User: Which surface does this binder cover? The target is a DUF6970 domain-containing protein from Bacteroidota.

Target: MKSVYLFLTLVSLAMLTSCKKEKVRVTPDCIWTKITAFDSTYNCAEAKVDKYLFQGETVYVFDPGVCSQADMTSEVINQNCETLGYLGGLIGNTTINGENFSSAQFQETIWHK

Starting binder: DPRRRILRFLMRQIYESFKDGPFDAEEALREVEAAFEAAGLDREQREEFLRLADAQFEQDYPAIEHQEGPEVAERFRAGYEAFRELYERALAQ

Co-folded model of the target and the binder:
């Protein structure tokens, strides 16, 4: 009797810890491919790629930095490497998928030059 | 860097032509050249401006196409190409 209760308790704890270990969100390979191309294109020490949570999904903002000579755009790409839109630039856009990108939650800088 | 202001002026003139009327590449070239003279840019800096302009166009074009559609993007491309051809000719003198 006592061993059964201890066993059930240990199994339950193990199941809870297993649930906590699920899914580390990793940066897709296609984003790294785009970062490589981005790095070869922009020669600005401030260039970076930031990861955000936006509209319930992970998105990546490719920021060429402020070393550029004119209005610069930041491309916003989803985790399937599909372009959602462009921020700033000549248009001065602040909206992606019909929502102001100011609502996006910054997660981390995944690459910088 | 005065080239940043000159480049911004140029690209905005080309872009806004979709609503403001046909882009006049010859007038734009005269205004850019006047701005170069006022800023005291030498030939090397003027040659580098072309490289900077090409890089800026390559960044602006896909954003305009995505946000404004292919007709506006084509007008922007055509306007830039018209200016670029005139500018290259002016540099060759």
């Amino acid at each position: 009797m006592k061993s059964v209760y201890l066993f059930l308790t240990l199994v339950s704890l193990a199941m809870l810890t297993s649930c906590k270990k699920e899914k580390v969100r990793v940066t897709p390979d296609c984003i790294w491919t785009k970062i490589t191309a981005f790095d070869s294109t922009y020669n600005c020490a401030e260039a970076k790629v930031d990861k955000y949570l936006f509209q319930g999904e992970t998105v990546y903002v490719f920021d060429p930095g402020v070393c550029s000579q004119a209005d610069m755009t930041s491309e916003v790409i989803n985790q399937n490497c599909e372009t959602l839109g462009y921020l700033g630039g000549l248009i001065g856009n602040t909206t992606i998928n019909g929502e102001n990108f100011s609502s996006a939650q910054f997660q981390e800088t995944i690459w910088h030059k | 860097d005065p080239r940043r202001r000159i480049l911004r002026f140029l690209m905005r003139q080309i872009y806004e032509s979709f609503k403001d009327g046909p882009f006049d590449a010859e007038e734009a070239l005269r205004e850019v050249e006047a701005a170069f003279e006022a800023a005291g840019l030498d030939r090397e800096q003027r040659e580098e401006f072309l490289r900077l302009a090409d890089a800026q166009f390559e960044q602006d074009y896909p954003a305009i196409e995505h946000q404004e559609g292919p007709e506006v993007a084509e007008r922007f491309r055509a306007g830039y190409e018209a200016f670029r051809e005139l500018y290259e000719r002016a540099l060759a003198q």

Advisor: Mostly loops: target Q69 to M72, L90 and I91, plus Y42 and the strand residue Y86. Binder helices 1 and 3 make most of the contacts. All structures and binding outcomes here are model predictions, not assay measurements.

User: Binder A55, on helix 3, has no steady target contact. What is the outcome of A55I?

Advisor: A large predicted improvement. Isoleucine packs against target A70 and M72, probably covering greasy surface that alanine cannot reach. This becomes the best design so far.

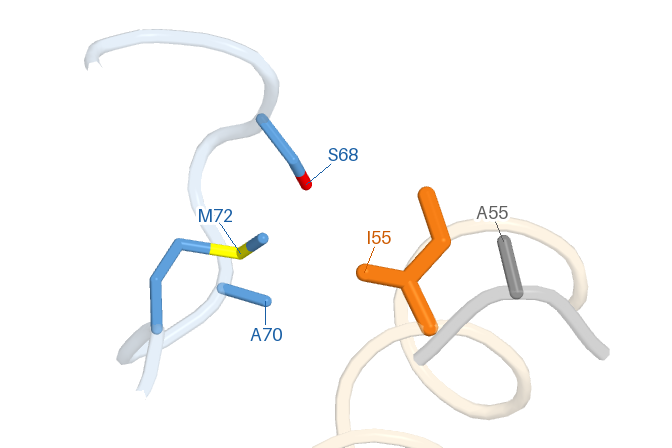
A55I near target S68, A70 and M72, with the old side chain gray, the new one orange and target residues blue. These views use one predicted model apiece and draw its polar contacts as dashes; the text follows the consensus of the predictions, so the two can differ.

User: Binder Q59 hydrogen-bonds to target Y42 and T73 and touches M72, while binder D60 meets target L90. Does Q59Y+D60N improve affinity?

Advisor: Yes, predicted affinity improves, and both mutations stay. The tyrosine packs on target P64 and M72 and bonds to Y42's backbone. The asparagine adds a backbone partner, target D71. Broader packing and removing a negative charge near D71 could each help.

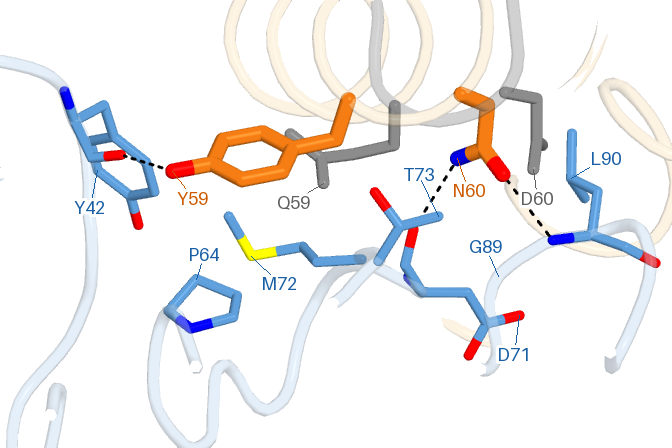
Q59Y+D60N amid target Y42, P64, D71, M72, T73 and L90.

User: Binder L7, on helix 1, only grazes target Q69. Does L7W cost any binding?

Advisor: Yes, predicted binding falls. Tryptophan rests against Q69, but may be too bulky to fit comfortably. Leucine stays.

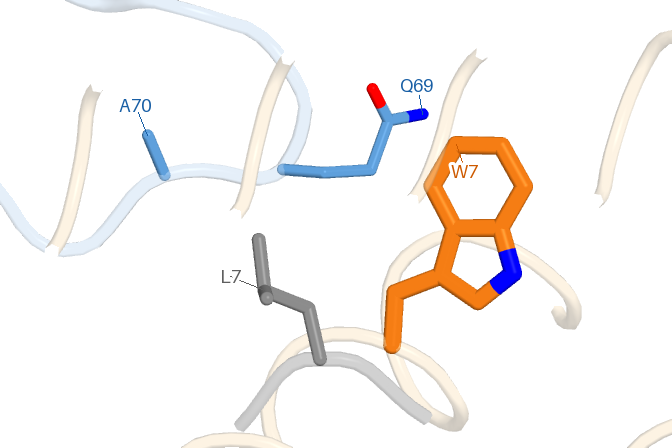
L7W beside target Q69 and A70.

User: What comes of L7F at that same lightly touching leucine?

Advisor: A predicted reduction, so it is dropped. Phenylalanine reaches target Q69 and A70, yet the added contact does not pay. The site seems ill suited to rigid rings.

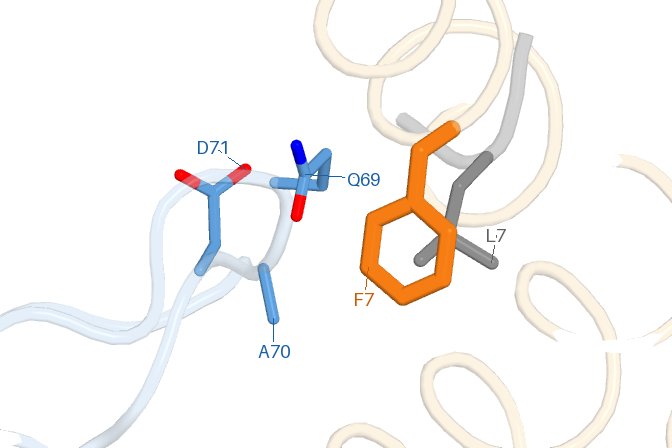
L7F beside target Q69, A70 and D71.

User: Binder L52 lies against target Q69, and binder Q56 touches target A70 and bonds to D71's backbone. Does L52S+Q56S raise affinity?

Advisor: Yes, modelled affinity rises, making this the best design so far. S52 only brushes the target and S56 keeps the A70 contact. Binder R4 gains a hydrogen bond to target S68's backbone and a salt bridge to D71, while binder R3 reaches Q69. Smaller side chains may let this loop settle against helix 1, though neither serine is tested alone.

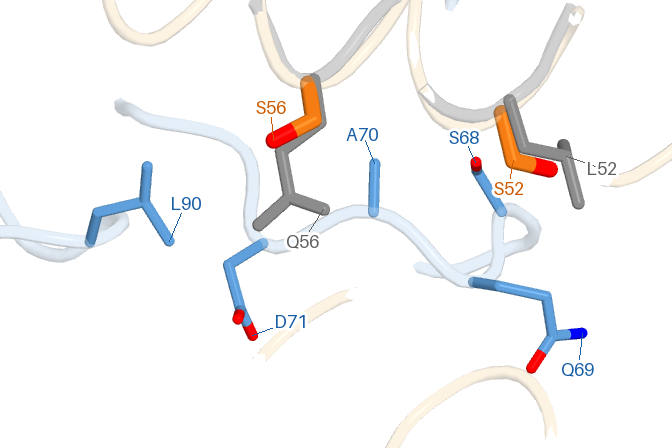
L52S+Q56S along target S68 to D71 and L90.

User: Binder L7 now packs on target Q69 and A70. Is there a cost to L7A?

Advisor: Yes, a large predicted loss. Alanine makes no steady contact, and R4's bonds to the target disappear. With both rings also faring worse, leucine's intermediate size appears to fit, and it stays.

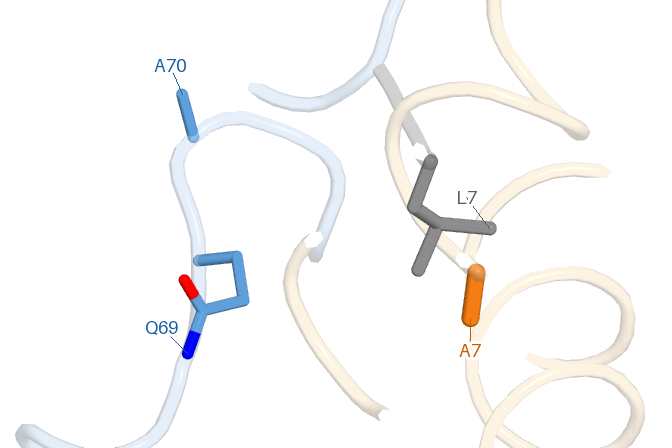
L7A near target Q69 and A70.

User: Binder R4 engages target S68, Q69 and D71. What does R4A do?

Advisor: It reduces predicted binding. Alanine still touches Q69 but offers neither the hydrogen bond nor the salt bridge, the likely cause. Arginine remains.

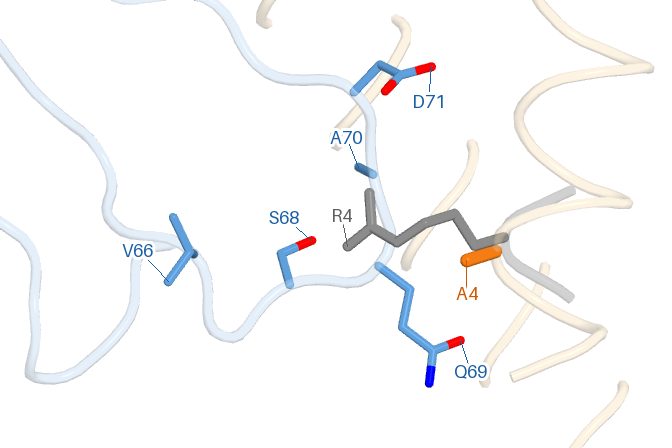
R4A near target S68, Q69, A70 and D71.

User: Binder Q67, on helix 3, sits against target I91. Does Q67I improve affinity?

Advisor: No, computed affinity is about steady. Isoleucine keeps I91 and adds target N93, suggesting that this spot tolerates a greasy side chain without rewarding it. Glutamine is kept.

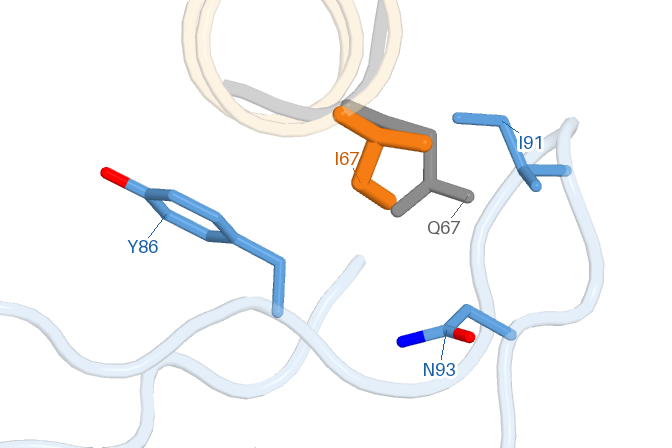
Q67I near target Y86, I91 and N93.

User: Binder I55 packs on target Y42, A70 and M72. Binder Y59 bonds to Y42's backbone and covers P64, M72 and T73. Does I55R+Y59H cost anything?

Advisor: Yes, predicted binding drops sharply, and both are discarded. Arginine trades A70 for Q69, while histidine keeps much of tyrosine's footprint. A charge on this largely nonpolar patch may be costly, but the two effects cannot be separated.

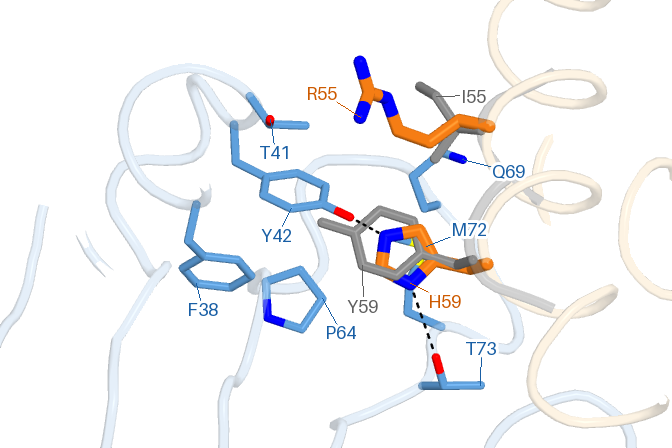
I55R+Y59H among target Y42, P64, Q69, M72 and T73.

User: With Y59 back on target Y42, P64, M72 and T73, how does Y59M fare?

Advisor: Predicted binding declines, so tyrosine stays. Methionine touches all four but loses the bond to Y42's backbone. Greasiness alone seems insufficient.

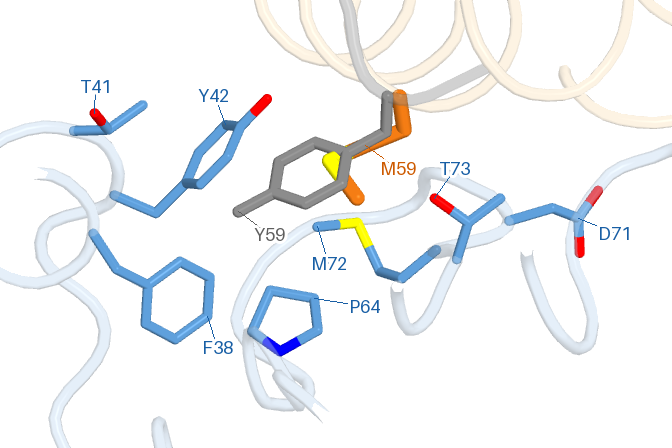
Y59M among target Y42, P64, M72 and T73.

User: Binder E33, on helix 2, has no steady target contact, unlike Y59 in its patch. Does E33L+Y59Q strengthen binding?

Advisor: No, it is predicted to weaken, and neither is kept. L33 also stays clear of the target. Glutamine bonds to target Y42 and T73 but misses P64. That lost packing is the likelier cause, although E33L could affect the fold.

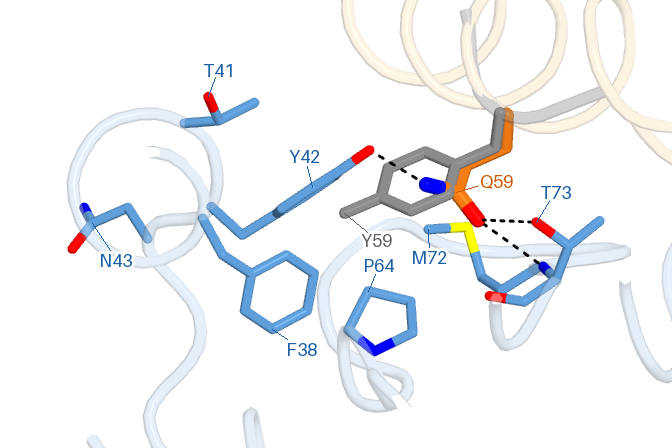
Y59Q among target Y42, P64, M72 and T73.

User: Binder R12 bonds to target L90's backbone. Binder H66 bonds to target L84's backbone and lies on G85 and Y86. Does R12Y+H66Q carry a penalty?

Advisor: Yes, modelled binding falls, so both revert. The two hydrogen bonds survive, tyrosine adds packing on L90, and glutamine loses G85. These small shifts offer no clear explanation.

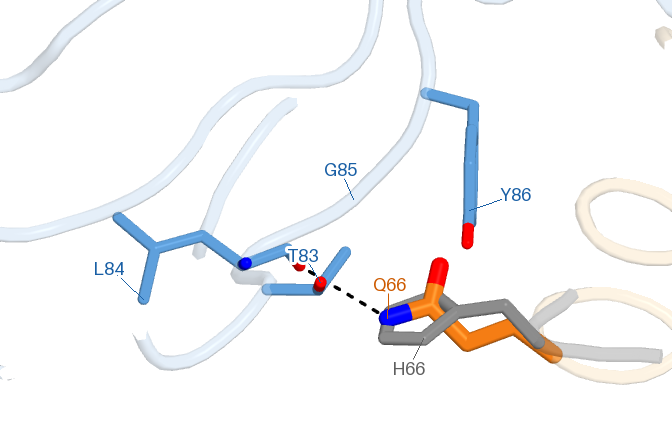
H66Q beside target L84, G85 and Y86.

User: Next to Y59 and its patch, binder N60 bonds to the backbones of target D71 and L90. What results from Y59Q+N60Q?

Advisor: A large predicted reduction, and the pair is dropped. Q60 keeps both bonds, but Q59 misses P64 and R4 loses its salt bridge. The fall is steeper than with E33L+Y59Q, hinting that the longer amide at 60 fits poorly.

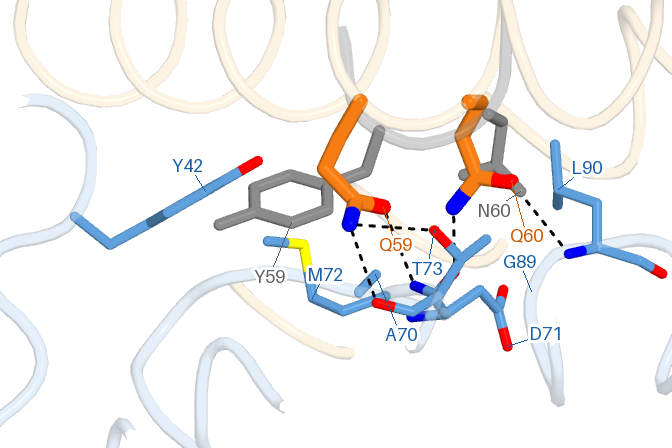
Y59Q+N60Q near target Y42, D71, M72, T73 and L90.

User: N60 again bridges target D71 and L90, and Q67 touches I91. Does N60H+Q67Y improve affinity?

Advisor: No, predicted affinity falls steeply, and neither stays. Histidine loses the bond to L90's backbone. Tyrosine adds bonds to target Y86 and N93, but binder Y15 loses I91. Either larger residue might be disturbing the fit around that loop.

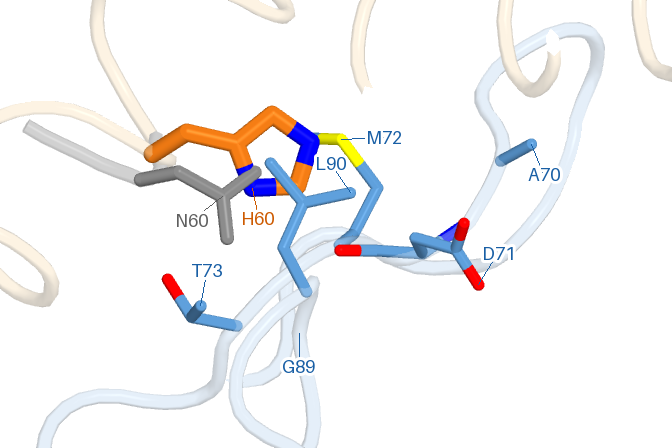
N60H near target D71, M72 and L90.

User: Binder S52 skims target Q69 and A70, while Y59 reaches P64. Is binding lost with S52L+Y59Q?

Advisor: Yes, by prediction, so both are set aside. Leucine packs on target S68 and Q69, glutamine again misses P64, and R4's bonds vanish. Those bonds also go with E33L+Y59Q, so leucine's share is unclear.

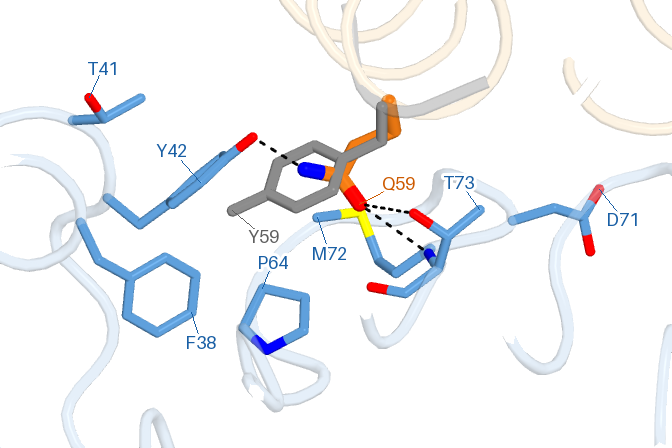
Y59Q near target Y42, P64, M72 and T73.

User: What is the outcome of Y59G, given tyrosine's contacts with target Y42, P64, M72 and T73?

Advisor: A predicted reduction, and tyrosine remains. Only the main-chain hydrogen bond to T73 survives. Glycine presumably leaves the patch uncovered and may loosen the helix.

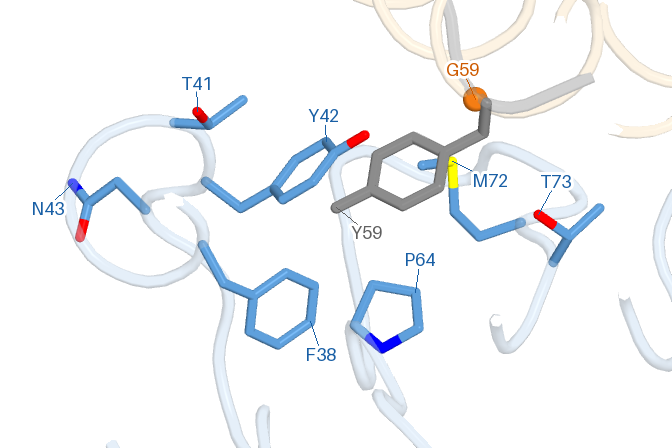
Y59G near target Y42, P64, M72 and T73.

User: Which design is best overall?

Advisor: The one carrying L52S+A55I+Q56S+Q59Y+D60N. It is predicted to bind far better than the start, with a confidently modelled interface.

Final binder: DPRRRILRFLMRQIYESFKDGPFDAEEALREVEAAFEAAGLDREQREEFLRSADISFEYNYPAIEHQEGPEVAERFRAGYEAFRELYERALAQ

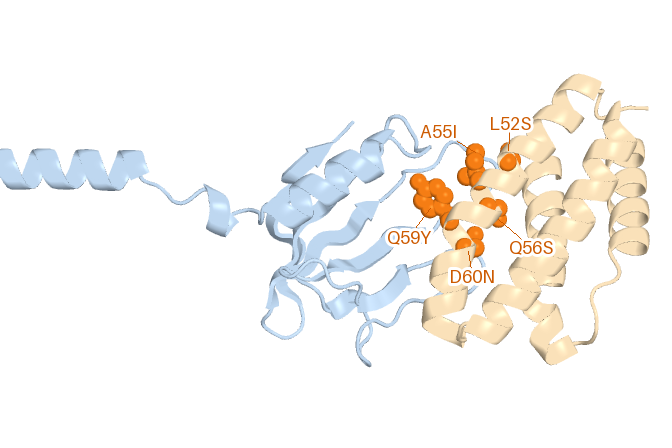
The final complex, with the target pale blue, the binder pale orange and the changed side chains as orange spheres.

User: What does this target want from a binder?

Advisor: The predictions favor covering the patch around target M72 with a branched nonpolar residue at binder 55, the clearest single gain. Beside it they favor tyrosine at 59, which both packs on target P64 and bonds to Y42's backbone. Asparagine at 60 links the backbones of target D71 and L90, though it arrives together with that tyrosine.

Along target S68 to D71, they favor arginine at binder 4, leucine at 7 and small serines at 52 and 56, taken as a pair. Binder R8's salt bridge to D71 and the packing of M11, Y15 and F76 on target L90 and I91 also contribute contacts, but are untested.

The predictions argue against rings or alanine at 7, losing R4, and replacing Y59. Arginine at 55 and larger residues at 60 look unfavorable too, though only within paired mutations. Extra contacts alone do not ensure better predicted binding.